# Design review: a nanobody against spike base protein

The target was a bacterial spike base protein of the RCAP_Rcc01079 family.

Target sequence: MAASRKPVTDSANATAPASGFAAITPHDSTDLTYVTRGVYVGGAGNIVAVDERNNPVTFTGVTAGTVLPIRVRRINSTSTTATSLVALW

Starting nanobody, numbered sequentially rather than by an antibody scheme: QVQLVEYGGGSVQAGGYLRLSCVASGSSFIILVMGWYRQAPGKERELVASIFITGITFYADSVKGRFTISRDNAKNTVYLQMNSLKPEDTAVYYCAAVSDSEKNGSYWGQGTQVTVSS

All structures were computed models, and every binding outcome was a prediction drawn from them, not a measurement.

## Trial 1: Positions 50, 56, 59 and 106

Serine 50 to arginine, isoleucine 56 to leucine and tyrosine 59 to threonine in CDR2, with serine 106 to aspartate in CDR3, sharply lowered predicted affinity relative to the starting template. Ser50 had rested against target Phe21, and Ser106 had hydrogen-bonded to the backbone of target Ala23, while the other two made only marginal contact. The variant could not be placed reliably. Arginine may have crowded Phe21, but its effect was not isolated.

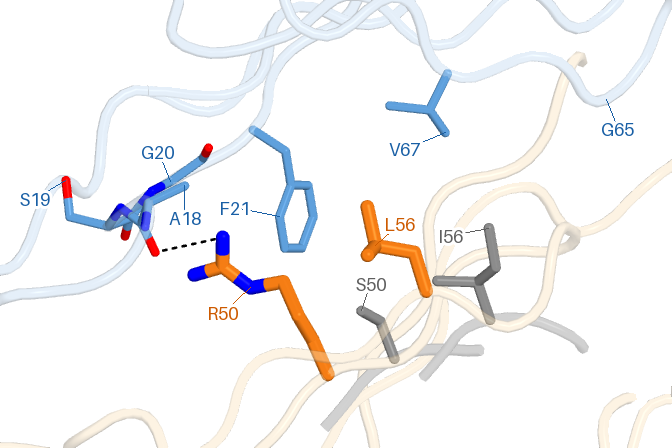
Serine 50 to arginine and isoleucine 56 to leucine, with old side chains gray, new ones orange, and target residues including Phe21, Gly65 and Val67 blue. Only one of the repeated predictions is pictured each time, with dashes for its possible hydrogen bonds; the text follows the consensus of the predictions, so the two can differ.

## Trial 2: Position 105

The binder bearing glycine 105 to leucine in CDR3 was predicted to perform about like the template. Leucine only brushed target Ala23, as glycine had, so the added hydrophobic bulk apparently found little to cover. Elsewhere, binder Phe52 and Phe58 gained packing against target Val86 and Leu88, respectively, without evident benefit. The change was not kept.

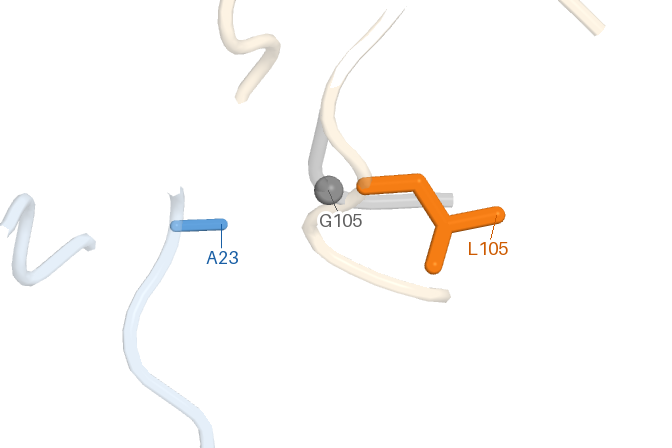
Glycine 105 to leucine, with target Ala23.

## Trial 3: Positions 53 and 106

With isoleucine 53 to asparagine in CDR2 and serine 106 to proline in CDR3, the modelled complex seemed more tightly bound. Ile53 had grazed target Tyr40, whereas the asparagine hydrogen-bonded to it, a natural pairing for an amide and a tyrosine. Proline gave up serine's bond to the backbone of target Ala23 and packed against neighboring Ala22, perhaps also stiffening the loop. Either change could have supplied the gain, and both entered the template.

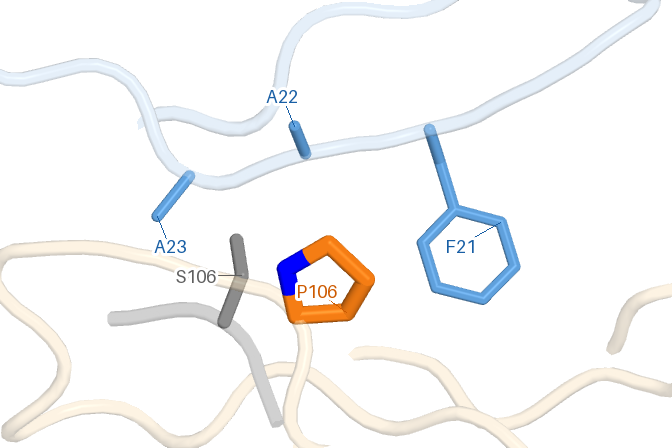
Serine 106 to proline, with target Phe21, Ala22 and Ala23.

## Trial 4: Position 30

Isoleucine 30 to arginine in CDR1 seemed to help predicted binding. Isoleucine had made no consistent contact, while the longer arginine just reached target Gly42 and Ser84, loop residues whose polar groups plausibly suited it. Binder Leu47 also gained a backbone hydrogen bond with target Ser19, and binder Phe52 lost its packing against target Leu88. The benefit came from this single change, though possibly in part indirectly, and Arg30 was carried forward.

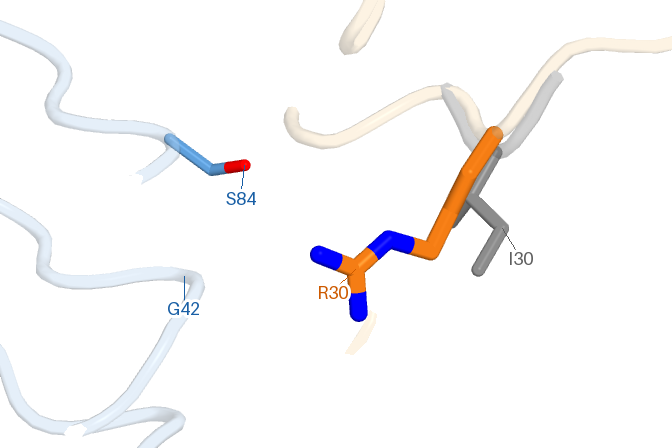
Isoleucine 30 to arginine, with target Gly42 and Ser84.

## Trial 5: Positions 96 and 103

Alanine 96 to isoleucine and lysine 103 to histidine, both in CDR3, put computed affinity far below the template's. Ala96 had packed against target Phe21, while Lys103 had only skimmed target Ala23 and Thr25. No dependable binding arrangement emerged. A branched side chain may not have fitted where alanine's methyl met the ring, although histidine could also have contributed.

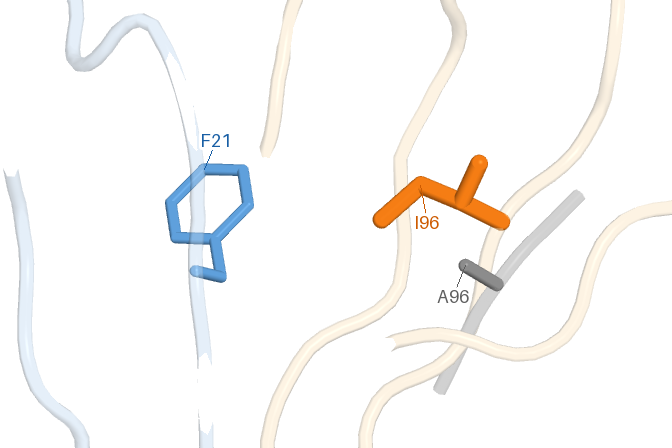
Alanine 96 to isoleucine, with target Phe21.

## Trial 6: Positions 34 and 58

The binder bearing methionine 34 to leucine in CDR1 and phenylalanine 58 to tyrosine in CDR2 greatly underperformed the template in the predictions. Position 34 kept its faint contact with target Phe21. Phe58, however, had packed against target Val67 and Leu88, and tyrosine held no steady contact at all. Binder Leu47 also lost its bond to target Ser19 and its packing against Gly20. A hydroxyl ill suited to that hydrophobic patch was the likelier cause, though it was not tested alone.

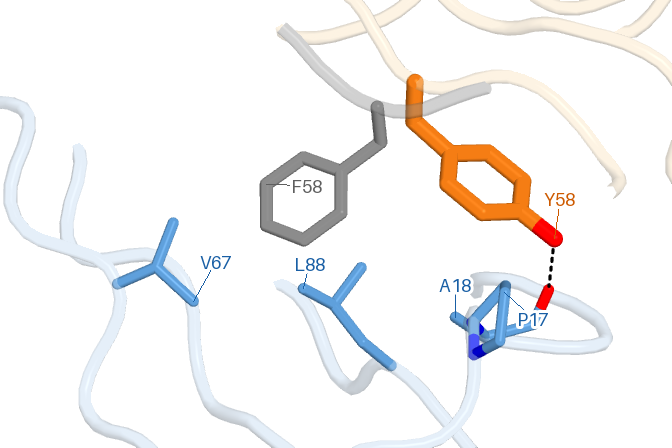
Phenylalanine 58 to tyrosine, with target Pro17, Ala18, Val67 and Leu88.

## Trial 7: Positions 58 and 100

With phenylalanine 58 to isoleucine in CDR2 and aspartate 100 to serine in CDR3, the modelled complex seemed more loosely bound. The ring's packing against target Val67 and Leu88 gave way to glancing contacts with Pro17, Ala18 and Leu88, and the shorter serine lost aspartate's hydrogen bond to target Ser84. The bond between binder Leu47 and target Ser19 also disappeared. New packing by binder Phe52 on target Leu88 and binder Asp61 on target Pro17 apparently did not compensate.

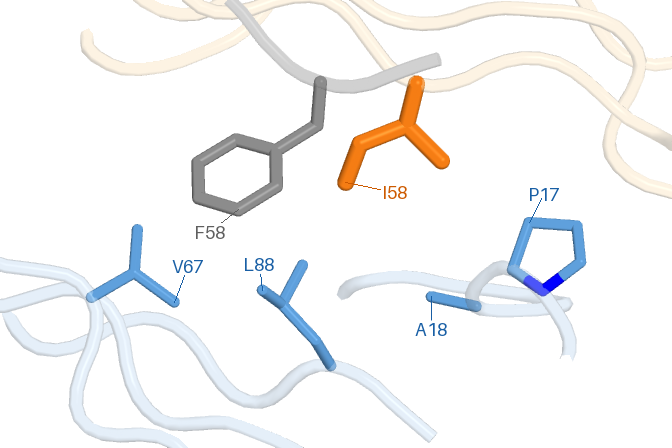
Phenylalanine 58 to isoleucine, with target Pro17, Ala18, Val67 and Leu88.

## Trial 8: Positions 32, 35, 54 and 97

Leucine 32 to valine and glycine 35 to methionine in CDR1, threonine 54 to serine in CDR2 and alanine 97 to glycine in CDR3 together hurt predicted binding severely. Leu32 had spanned target Tyr40, Ser84 and Val86, Thr54 had met target Gly65, and the other two had lightly touched target Phe21. The variant's placement was too uncertain to interpret. Shortening Leu32 and adding bulk near Phe21 were both plausible costs.

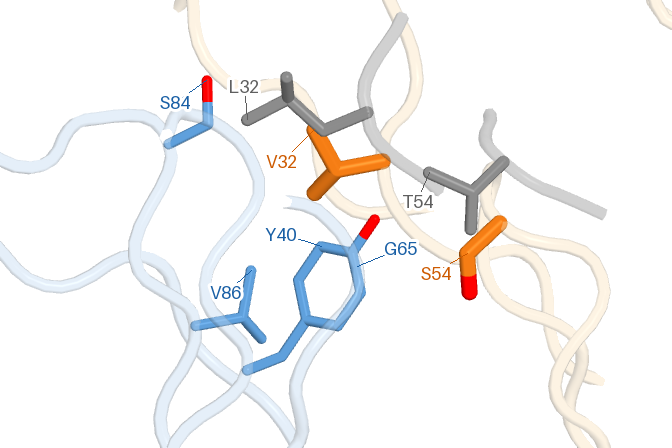
Leucine 32 to valine and threonine 54 to serine, with target Tyr40, Gly65, Ser84 and Val86.

## Trial 9: Position 58

In silico, phenylalanine 58 to leucine in CDR2 caused a steep decline in affinity relative to the template. Leucine lost target Val67 and scarcely reached Leu88, while binder Leu32 stopped packing against target Tyr40. This isolated change suggested that hydrophobicity alone was insufficient here, and that the patch needed the reach and flat face of the phenyl ring.

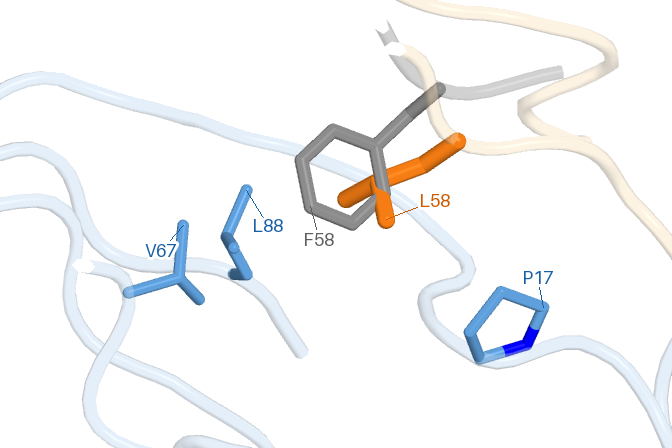
Phenylalanine 58 to leucine, with target Pro17, Val67 and Leu88.

## Trial 10: Positions 52 and 100

The binder bearing phenylalanine 52 to leucine in CDR2 and aspartate 100 to leucine in CDR3 was predicted to fall far short of the template. Phe52 had lain against target Tyr40 and Val86, and Asp100 had hydrogen-bonded to target Ser84. Leucine's side chain could not supply that bond, but without a trustworthy model of the complex, this trial could not apportion the loss.

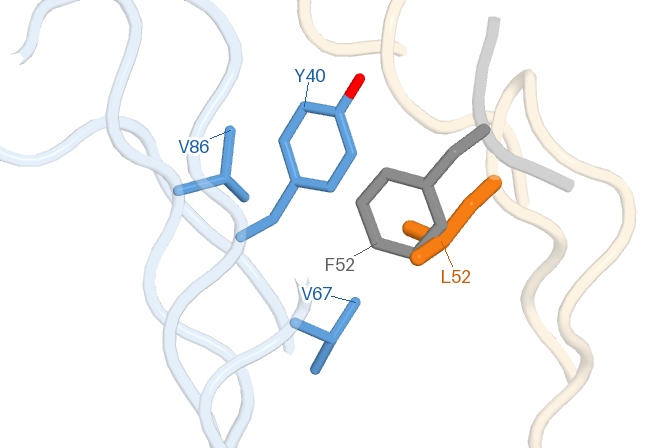
Phenylalanine 52 to leucine, with target Tyr40, Val67 and Val86.

## Trial 11: Positions 54, 56, 98 and 103

With threonine 54 to aspartate and isoleucine 56 to alanine in CDR2, plus valine 98 to alanine and lysine 103 to glutamate in CDR3, the complex was predicted to be much looser. Thr54 had packed against target Gly65, Ile56 against target Val67, and Val98 along target Phe21, Ala22 and Ala23, whereas Lys103 was peripheral. No clear binding mode remained. The alanines probably sacrificed hydrophobic contact, and the added negative charges may have compounded the loss.

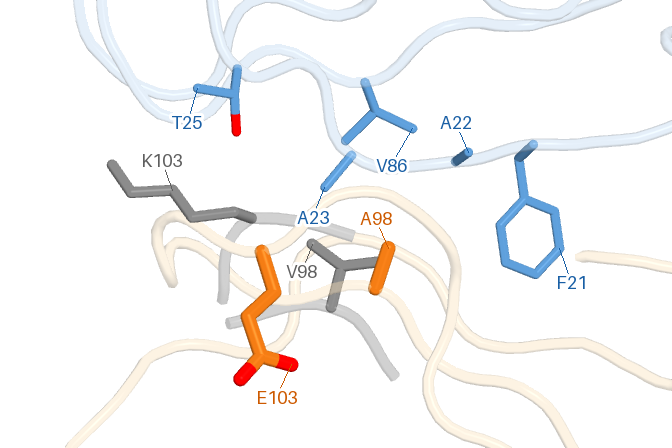
Valine 98 to alanine and lysine 103 to glutamate, with target Phe21, Ala22, Ala23, Thr25 and Val86.

## Trial 12: Positions 100 and 105

Aspartate 100 to glycine and glycine 105 to glutamine, both in CDR3, seemed to hurt computed binding badly. Glycine lost the hydrogen bond to target Ser84. Binder Leu32 and Thr54 lost packing against target Tyr40 and Gly65, respectively, and binder Leu47 lost its bond to target Ser19. These losses apparently outweighed new packing by binder Gln105, Lys103 and Phe52 against target Ala23, Thr25 and Leu88, in that order.

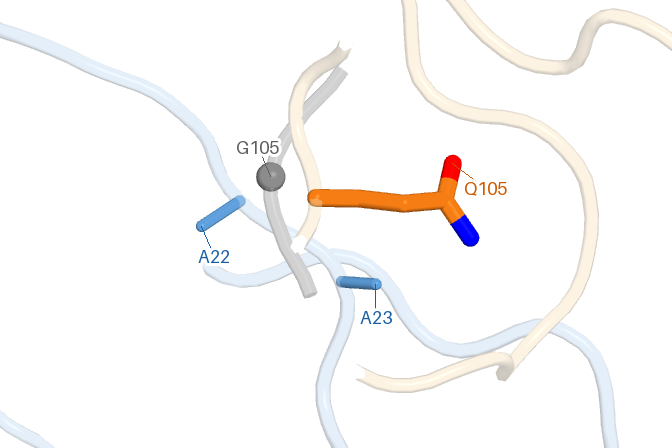
Glycine 105 to glutamine, with target Ala22 and Ala23.

## Trial 13: Positions 35 and 53

Glycine 35 to arginine in CDR1 and asparagine 53 to methionine in CDR2 left predicted affinity far below the template's. Gly35 had sat just within reach of target Phe21, and Asn53 had hydrogen-bonded to target Tyr40. The variant found no convincing position on the target. Arginine probably brought too much bulk and charge to a hydrophobic surface, while methionine lacked the amide for bonding to Tyr40.

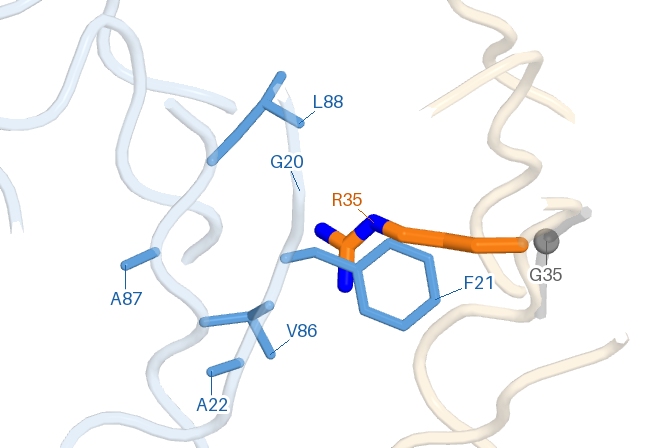
Glycine 35 to arginine, laid onto the template's pose, with target residues including Phe21, Val86 and Leu88.

## Trial 14: Positions 32 and 54

The binder bearing leucine 32 to tyrosine in CDR1 and threonine 54 to glutamate in CDR2 underperformed the template by a wide predicted margin. Leu32 had fitted against target Tyr40, Ser84 and Val86, and Thr54 against target Gly65. Both replacements were larger and more polar, so they may have disrupted close packing, but the modelled complex was too uncertain to confirm it.

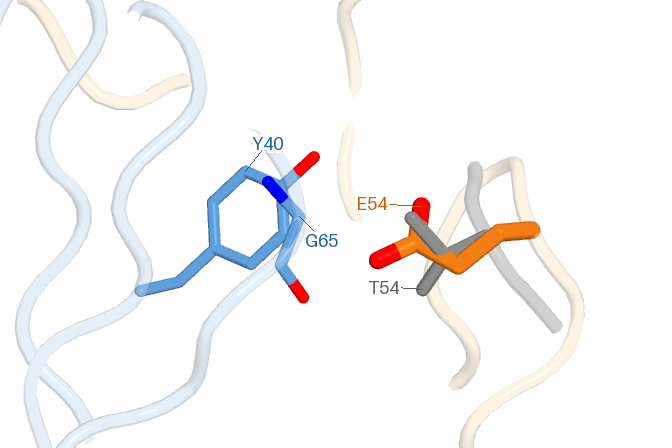
Threonine 54 to glutamate, laid onto the template's pose, with target Tyr40 and Gly65.

## Trial 15: Positions 33 and 106

With valine 33 to isoleucine in CDR1 and proline 106 to leucine in CDR3, the complex seemed far more loosely bound in the prediction. Both original residues had packed against target Phe21, with Pro106 also meeting target Ala22. No reliable geometry was obtained. Even modest added bulk may have been too much around Phe21, or the loop may have needed proline's rigidity.

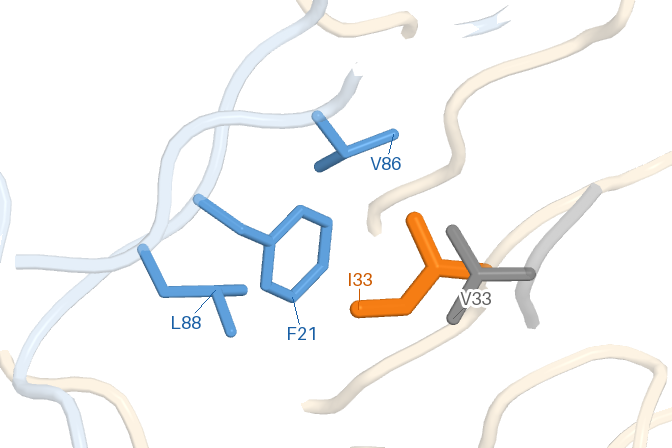
Valine 33 to isoleucine, with target Phe21, Val86 and Leu88.

## Trial 16: Positions 52, 99, 100 and 105

Phenylalanine 52 to leucine in CDR2, with serine 99 to threonine, aspartate 100 to glutamate and glycine 105 to glutamate in CDR3, seemed to help predicted binding. The longer Glu100 kept the hydrogen bond to target Ser84 and added packing against it. Leu52 held target Tyr40 but released Val86, which binder Val33 picked up. Thr99 and Glu105 made no lasting contact.

Binder Asn104 gained a backbone hydrogen bond with target Ala23, and binder Thr54 shifted from target Gly65 to Tyr40. Binder Tyr37 lost packing against target Gly20, and binder Leu47 lost its bond to target Ser19, so neither contact appeared essential. All four changes entered the template, with none individually credited. Since Leu52 was tolerated here, Leu100 became the likelier culprit in trial 10.

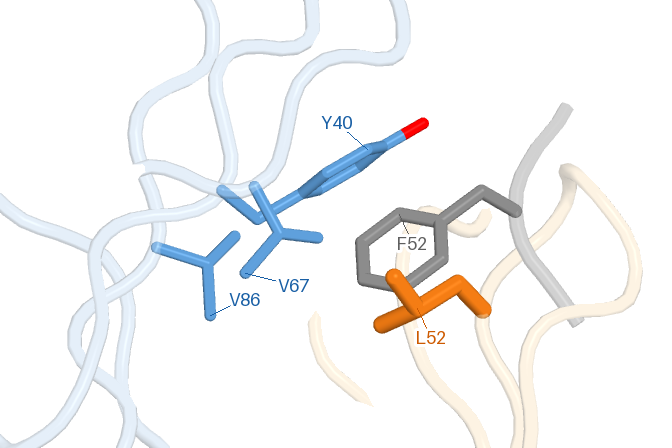
Phenylalanine 52 to leucine, with target Tyr40, Val67 and Val86.

## Trial 17: Positions 33 and 56

Valine 33 to glycine in CDR1 and isoleucine 56 to phenylalanine in CDR2 sharply reduced computed affinity relative to the new template. Val33 had bridged target Phe21 and Val86, while Ile56 had only grazed target Val67. The variant could not be positioned with confidence. Glycine probably left a hydrophobic gap, though the larger ring at 56 may also have interfered. Neither change was kept.

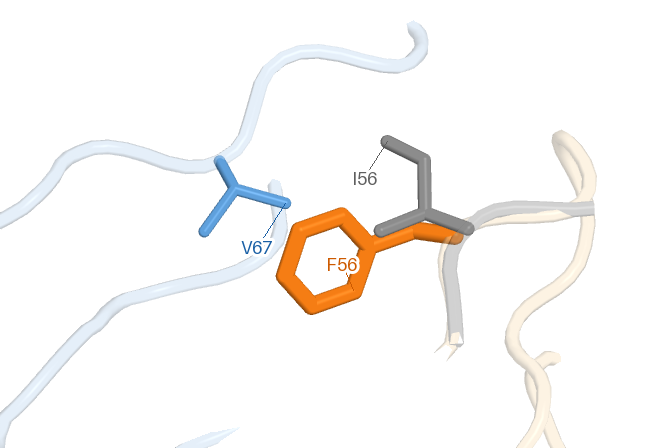
Isoleucine 56 to phenylalanine, laid onto the template's pose, with target Val67.

## What the predictions favored

The best design came from trial 16 and carried Arg30, Leu52, Asn53, Thr99, Glu100, Glu105 and Pro106. It was predicted to bind far better than the starting nanobody, through a confidently modelled interface.

Final sequence: QVQLVEYGGGSVQAGGYLRLSCVASGSSFRILVMGWYRQAPGKERELVASILNTGITFYADSVKGRFTISRDNAKNTVYLQMNSLKPEDTAVYYCAAVTESEKNEPYWGQGTQVTVSS

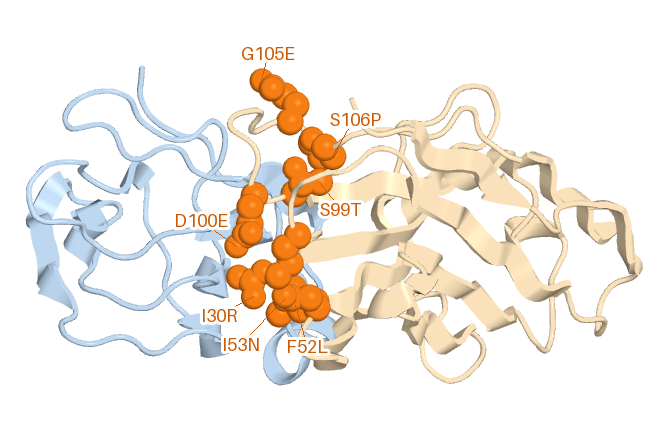
The final complex, with the target pale blue, the binder pale orange and side chains that differ from the start as orange spheres.

The predictions favored a close-fitting, mostly hydrophobic cradle for target Phe21, built from binder Val33, Ser50, Ala96, Val98 and Pro106 with framework Tyr37 and Leu47. Tyr37 also hydrogen-bonded to the Phe21 backbone. Medium-sized aliphatic side chains at binder positions 32 and 52 suited target Tyr40, alongside Thr54. The clearest preference was for phenylalanine at binder position 58, against target Leu88, where every variant with a replacement fared worse.

Around this core, the models favored polar groups that could reach a partner. In the final complex, binder Arg30 hydrogen-bonded to the backbone of target Gly42, Asn53 to target Tyr40, Glu100 to target Ser84, and Asn104 to target Ala23 and Thr25.

The predictions argued against adding bulk at binder positions 35, 50 and 96, resizing Leu32 or Val33, trimming Val98, or giving up the carboxylate at 100. Those warnings all came from combined changes, so they remained inferences about the individual positions.